# A minibinder against 5-hydroxyisourate hydrolase

The surface that the binder covers on 5-hydroxyisourate hydrolase from *Ridgeia piscesae* comprises an N-terminal helix, several strands including the C-terminal one, and neighbouring loops. The 69-residue minibinder meets it mainly through its own first helix and first strand.

The target sequence is: MANADRLRLLKGHLQTQPTMASGSPLTTHVLDTAQGHPAQNLPITLFRQTAPAQWQQLSSGTTNADGRCPNIISRSEFVNGRYKLTFDTGAYFRQNNQAGFYPYVDVVFEISDPGVHYHVPLLLSPFGYSTYRGS

The starting binder is: SALSDEEFYDLFEAMLQAALEEVKRENPKGPNEIEIHTVFANPDGDEIYAEAKVYADGKVYFRFRKVRN

The two are predicted to dock like this:
């Protein structure tokens, strides 16, 4: 598949899918950039750090057909701290009969103002990934 | 892991363009600056780390570095 076709498919998905989570404090979005569509059924786990090298699991879920995982954390639970999103990219590629270089991807970030919205997506291919912090 | 240089750059471009489109979709009122972090494995087994800064005027600046084990 050529890059122009991947981009056309992704633009179509993004333009037809409303942004869901204006009230949620933390959102994510997983896109399969090699196939040109959202990454569905990708397992995600959210942790908060409790001590050096120690993580408390707060929630888990899988991405829906839009590549999103709504309600990953509530406002009352979202406090200052260091968080980790673990994306089970290995499970995603295996269920699609593909091989990926990364068996999972961790995105670690600091929250110093839990009253605002954070968007931490994953743009994924078999040999690489991108993320950013949006709001 | 046997992707050519051209195939690596095609995948990087696809990821970057997808990130730029997702930024537009998720930030319609726009932050003034968004930093995109990209990691990919090249055929030599090194990880390449790329940062792109996207500004409200549409300018994009790139920085690349090799990440070693």

All structures and binding outcomes described here are computed, not measured. Each variant is made from, and compared with, the working design, meaning the best one so far.

## The helix and the strand beside it

The first variant combines L11→M, E35→D and I36→F. In the binder's helix, L11 rests against target A34. In its strand, E35 grazes target T131, Y132 and R133, while I36 lies against Y132. Carrying these changes, the binder is predicted to attach far less firmly. No reliable bound arrangement emerges, so the loss cannot be traced to any one change, and the starting design stays.

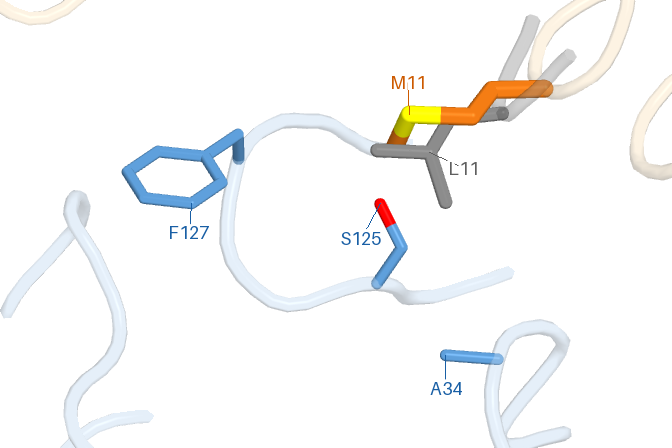
L11→M near target A34, S125 and F127, with the old side chain gray, the new one orange and target residues blue. Only one of the repeated predictions is pictured each time, with dashes for its possible hydrogen bonds; only those that persist from model to model count as bonds in the text.

The helix changes A14→L and M15→H come next. A14 only brushes target N3, R6, L7 and T33, whereas M15 contacts target T33, G128 and Y129. Predicted binding moves sharply upward, and this becomes the working design. Binder L14 now packs against the residues that alanine scarcely reached. H15 hydrogen-bonds to target T33, S125 and S130 and lies against L123, L124 and Y129. Leucine plausibly fills a gap while histidine finds partners among the hydroxyl groups, but their contributions cannot be separated.

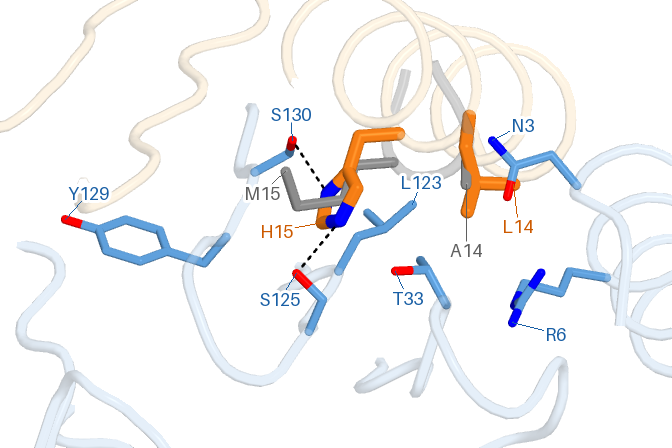
A14→L and M15→H among target N3, R6, T33, L123, S125, Y129 and S130.

E26→P replaces a glutamate late in the helix that forms a salt bridge with target R68 and touches H119. The variant shows a large loss of predicted affinity and is set aside. Proline makes no lasting target contact. It cannot pair with the arginine's charge and, lacking an amide hydrogen, may also distort the helix.

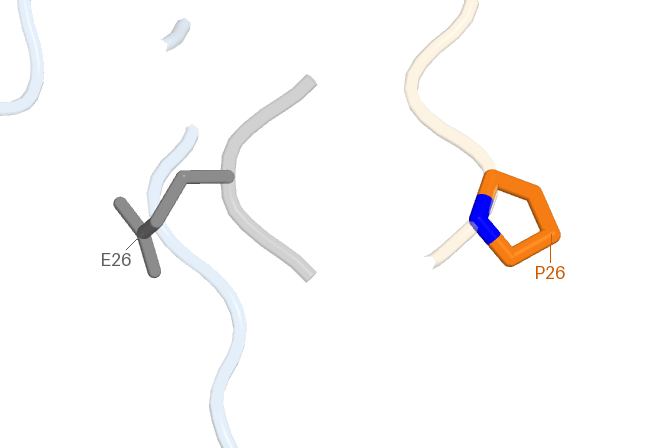
E26→P, with the old binder superimposed on the new pose.

In the strand, I36→A accompanies V39→P. I36 now only grazes target S130, T131 and Y132, while V39 meets target Y129 through packing and backbone hydrogen bonding. So altered, the binder has a much looser predicted grip, and the pair is discarded. No dependable complex is obtained. Proline probably interrupts the strand pairing, although the smaller side chain at position 36 may also matter.

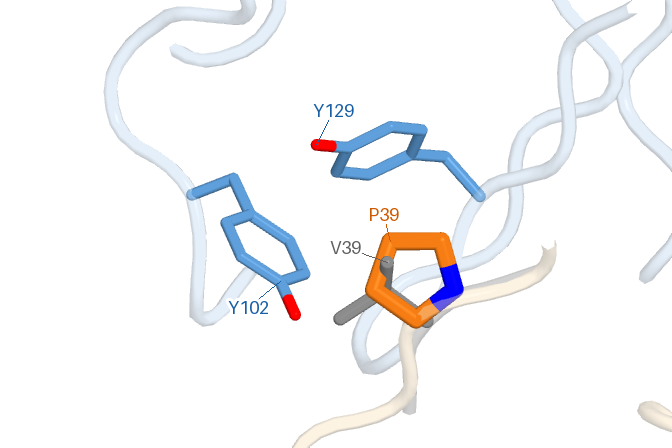
V39→P beside target Y102 and Y129.

Another variant combines A18→Y, A19→F and A41→I. In the helix, A18 lightly touches target L7, L10, T33 and L123, and A19 rests on L123. In the strand, A41 contacts target F101 and Y102 and pairs with the F127 backbone. These changes are expected to lower affinity greatly and are not kept. The binder cannot be placed with confidence, perhaps because adjacent aromatic rings crowd the space beneath its helix.

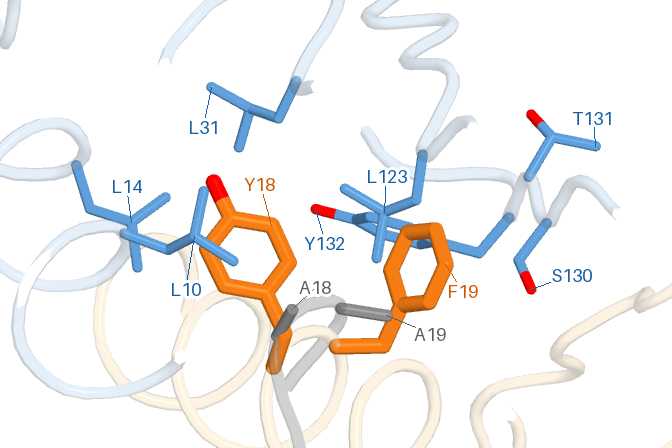
A18→Y and A19→F near target L10, L14, L31, L123 and Y132.

## The middle of the helix and the strand edge

E22→A shortens a helix residue that hydrogen-bonds to target H29, H119 and Y132 and contacts target L14, L31 and P121. With alanine, the binder is predicted to attach less firmly, so glutamate stays. A22 touches target L14 and Y132 and bonds to the latter through its backbone. The missing side-chain hydrogen bonds are the likely cost.

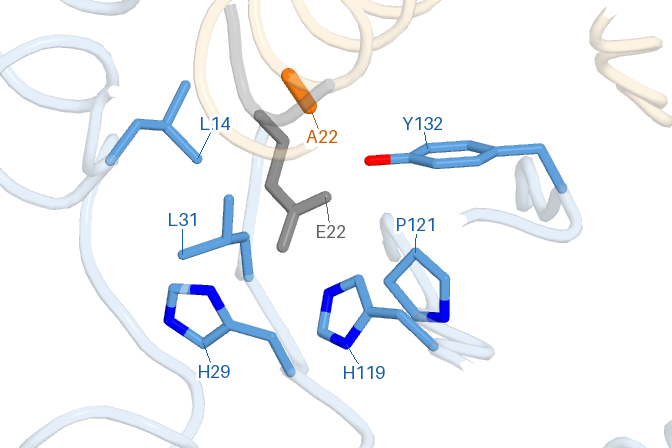
E22→A among target L14, H29, L31, H119, P121 and Y132.

I36→Y and T38→M alter the strand, where I36 skims target S130 to Y132 and T38 hydrogen-bonds to S130. The direction of predicted binding is downward, and neither change is retained. Y36 packs against target Y132 and M38 against S130, but the threonine's hydrogen bond disappears. Added bulk may be poor compensation for that polar contact.

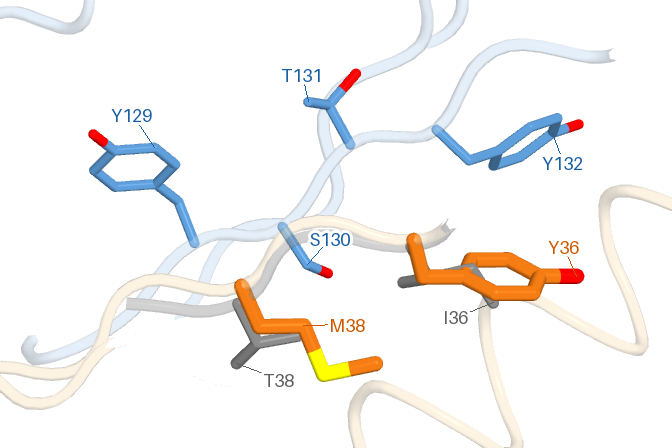
I36→Y and T38→M along target Y129, S130, T131 and Y132.

A41→V changes only the strand residue that faces target F101 and Y102 and pairs with F127. This variant is roughly at parity in predicted affinity, and the working design keeps alanine. Valine preserves the same contacts, suggesting room for a small branched side chain but little reward for it.

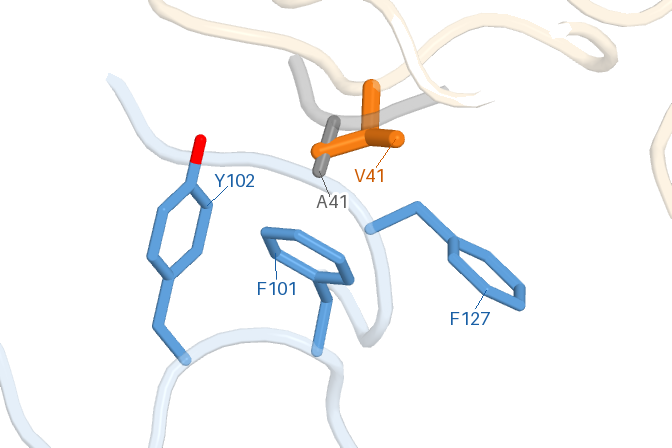
A41→V beside target F101, Y102 and F127.

A18→T replaces the helix alanine that lies just within reach of target L7, L10, T33 and L123. The binder's modelled grip is thereby tightened, and T18 enters the working design. Threonine packs against target L10 and L123, and binder A19 and E22 settle against target Y132, although H15 loses its bond to target S125. A modest increase in size appears to fill the available space.

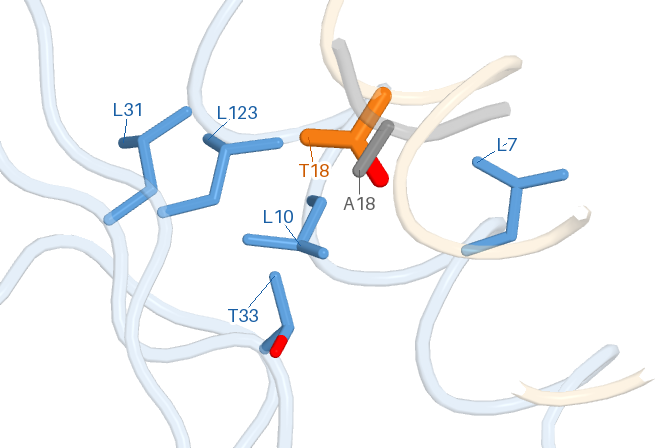
A18→T among target L7, L10, L31, T33 and L123.

H37→I concerns a strand residue whose backbone pairs with target T131. The change is expected to lower affinity substantially and is not adopted here. The backbone pairing survives, and the only contact lost is between binder V23 and target G134. These contacts do not explain so large an effect.

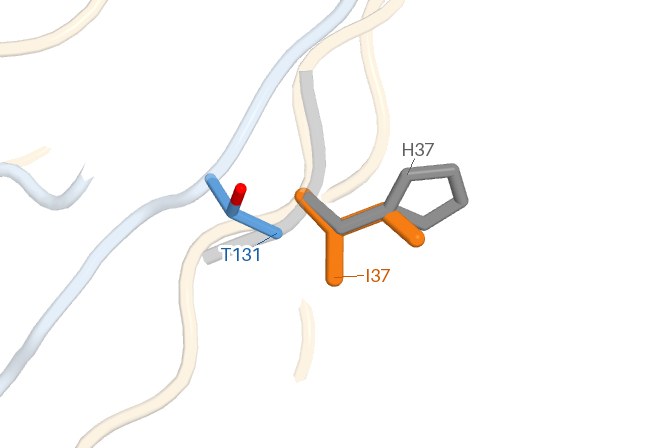
H37→I opposite target T131.

## The helix end and the target's C-terminus

E13→D, V23→F and H37→I are made together. In the helix, E13 has no persistent target contact and V23 lies against target Y132 and G134; in the strand, H37 pairs with target T131. Carrying all three, the binder is predicted to hold less firmly, and the working design stands. Each position keeps its former partners, while contact with target S135 is gained by binder N32 and lost by P31. No clear cause is apparent.

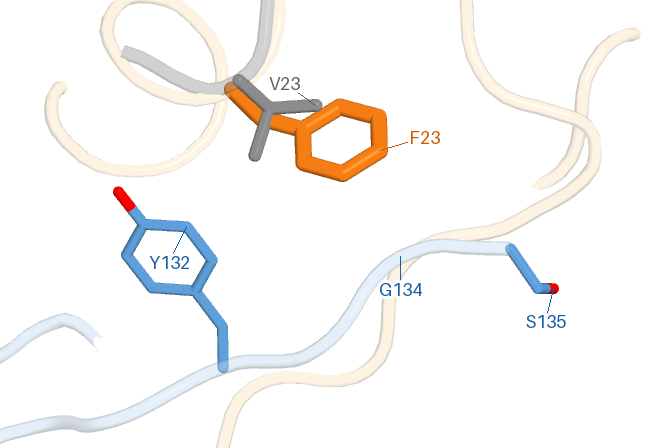
V23→F near target Y132, G134 and S135.

The next variant joins R25→L and E26→Y in the helix with F40→D in the strand. R25 hydrogen-bonds to the backbone of target L14, Q15 and Q17, E26 engages target R68 and H119, and F40 covers target G128. Predicted binding falls steeply, and the variant is dropped. The binder shifts: L25 retains only packing against target L14, Y26 trades the salt bridge for a hydrogen bond, and D40 finds no steady partner. Any of these losses could contribute.

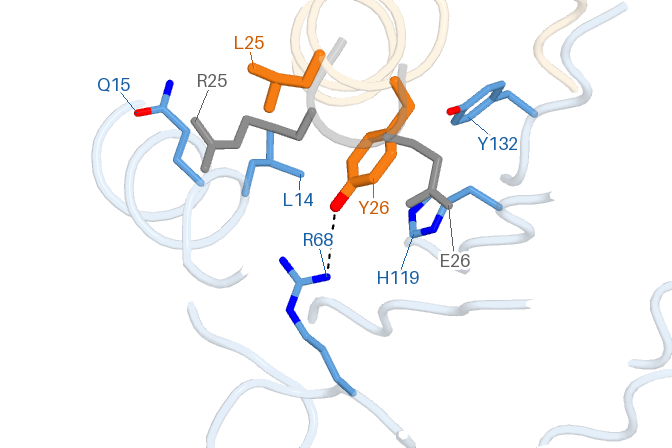
R25→L and E26→Y near target L14, Q15, R68 and H119, with the old binder superimposed on the new pose.

N32→H and E33→H lie at the start of the strand. N32 has no stable target contact, whereas E33 hydrogen-bonds to target S135, partly through its backbone. The variant loses predicted affinity and is not kept. H32 barely reaches S135, and H33 retains only the backbone pairing. Binder E26 also loses its salt bridge to target R68, so part of the cost may be indirect.

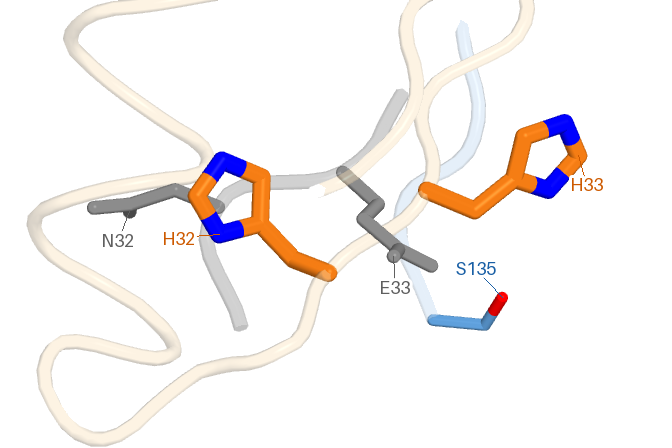
N32→H and E33→H beside target S135.

Q17→I, E22→Q and R25→Q all fall in the helix. Binder Q17 touches target L7, E22 bonds to target H29, H119 and Y132, and R25 holds the backbone of target L14, Q15 and Q17. Together the changes greatly loosen the predicted grip, and they are discarded. I17 keeps its contact and Q22 its hydrogen bonds, but Q25 bonds only to target Q15, and binder E26 loses its salt bridge. The charges at positions 22 and 25, or arginine's reach, may therefore matter.

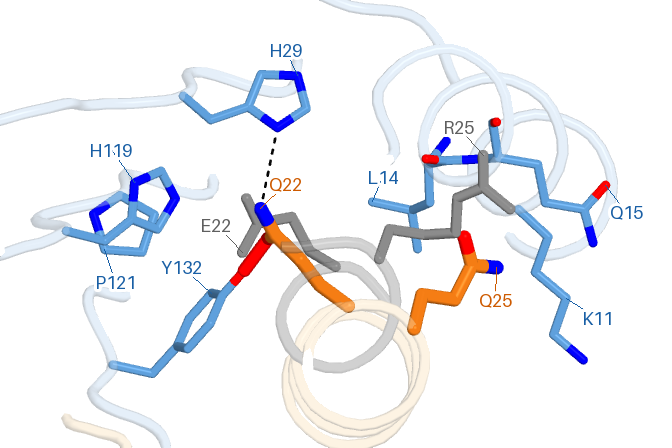
E22→Q and R25→Q among target L14, Q15, H29, H119 and Y132.

## The aromatic patch and the polar contacts

D10→Q, P31→K and A41→I span helix, loop and strand. The D10 backbone bonds to target N3, P31 rests on target S135, and A41 meets target F101, Y102 and F127. The combination is expected to lower affinity and is left behind. Q10 and I41 preserve the earlier contacts, K31 pairs with the S135 backbone, and binder E22 loses touch with target L31. These small differences leave the result unexplained.

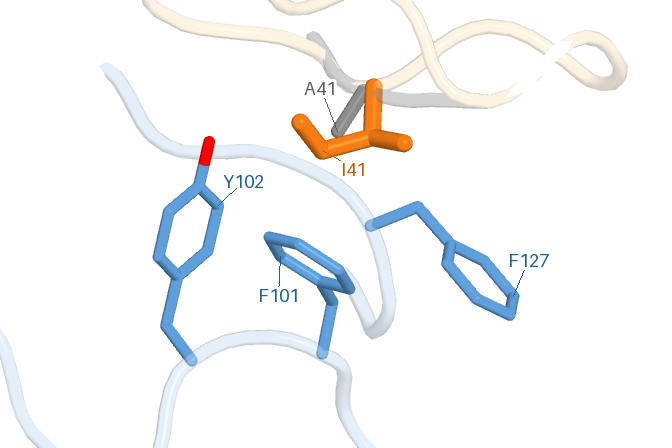
A41→I beside target F101, Y102 and F127.

E22→F puts an aromatic ring in place of the glutamate bonded to target H29, H119 and Y132. With this change, the binder is predicted to attach far less firmly, so E22 remains. Phenylalanine packs against target L10, L14, L31 and L123 but forms none of those hydrogen bonds. As with alanine, nonpolar contact seems unable to replace them.

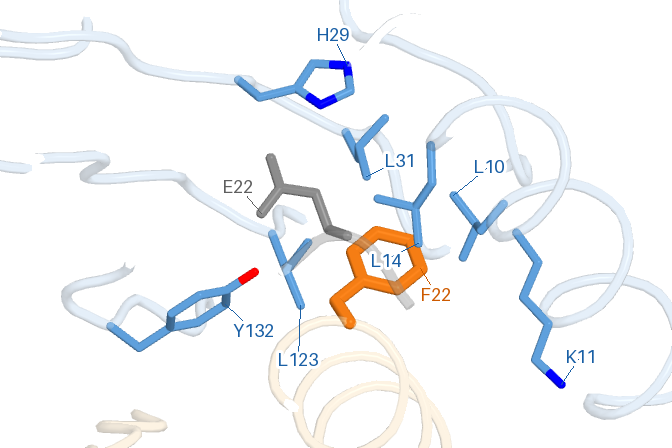
E22→F among target L10, L14, H29, L31, L123 and Y132.

R25→A and F40→R replace the arginine bonded to the backbone of target L14, Q15 and Q17 and the phenylalanine over target G128. Predicted binding moves downward, leaving the working design unchanged. A25 merely brushes target L14 and T19, and R40 scarcely reaches target Y102 and F127. Losing R25's hydrogen bonds at the end of the target helix is a plausible cause, though it is not isolated.

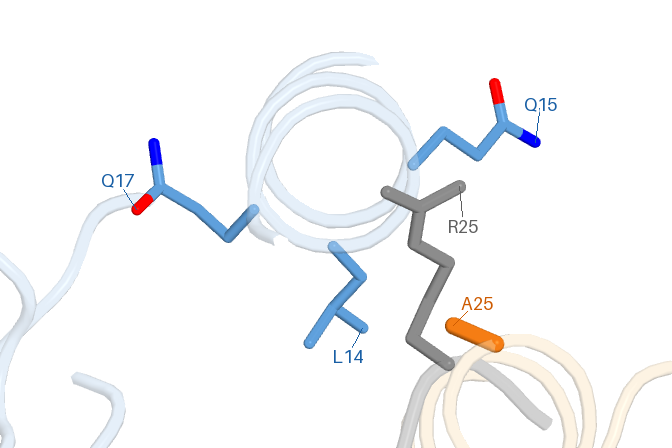
R25→A near target L14, Q15 and Q17.

P28→G, H37→I and A41→L form another combination. P28, in the loop, has no lasting target contact; H37 pairs with target T131, and A41 meets target F101, Y102 and F127. The variant gains predicted affinity and becomes the working design. G28 remains free of the target, I37 keeps the backbone pairing, and L41 contacts only F101. Elsewhere, binder S1, L11 and P31 gain contact with target F127, G128 and G134, respectively. Since H37→I alone is strongly unfavorable, loop flexibility or leucine's fit may compensate, but neither can be credited individually.

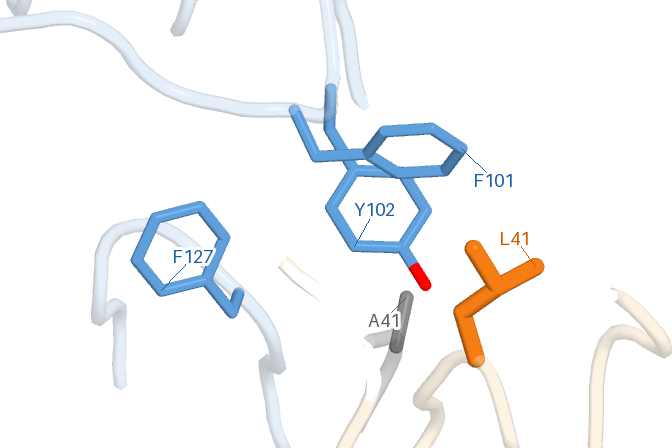
A41→L beside target F101, Y102 and F127.

## The interface as a whole

The best design carries A14→L, M15→H, A18→T, P28→G, H37→I and A41→L. Its predicted binding is far better than that of the starting design, and its interface is modelled with confidence.

Its sequence is: SALSDEEFYDLFELHLQTALEEVKRENGKGPNEIEIITVFLNPDGDEIYAEAKVYADGKVYFRFRKVRN

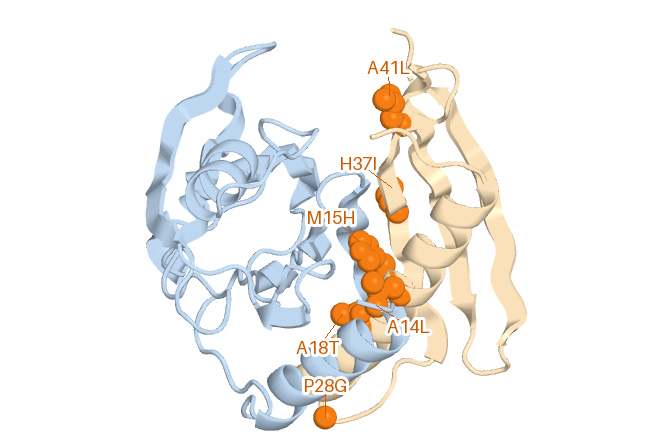
The final complex, with the target pale blue, the binder pale orange and the side chains that differ from the start as orange spheres.

The predictions favor a binder helix that combines close packing with specific polar contacts. Leucine at position 14 against the target's N-terminal helix and histidine at 15 beside target T33 and S130 are favored as a pair. Position 18 suits a modest side chain, such as threonine, against target L10 and L123. The clearest preferences are for glutamate at 22, facing target H29, H119 and Y132, and for glutamate over proline at 26, opposite target R68. Arginine at 25 also appears useful for reaching the target backbone, although that evidence comes only from combined changes.

Along the binder strand, the predictions favor continuous backbone pairing with the target between Y129 and S135, retaining I36, the hydroxyl of T38, and V39. Position 41 accepts an aliphatic side chain beside target F101, but L41, G28 and I37 are supported only as a set. The changes to avoid are proline in the contacting helix or strand, paired aromatic rings at 18 and 19, and removal of the charged side chains at 22, 25 and 26, even where the replacement offers new nonpolar contacts.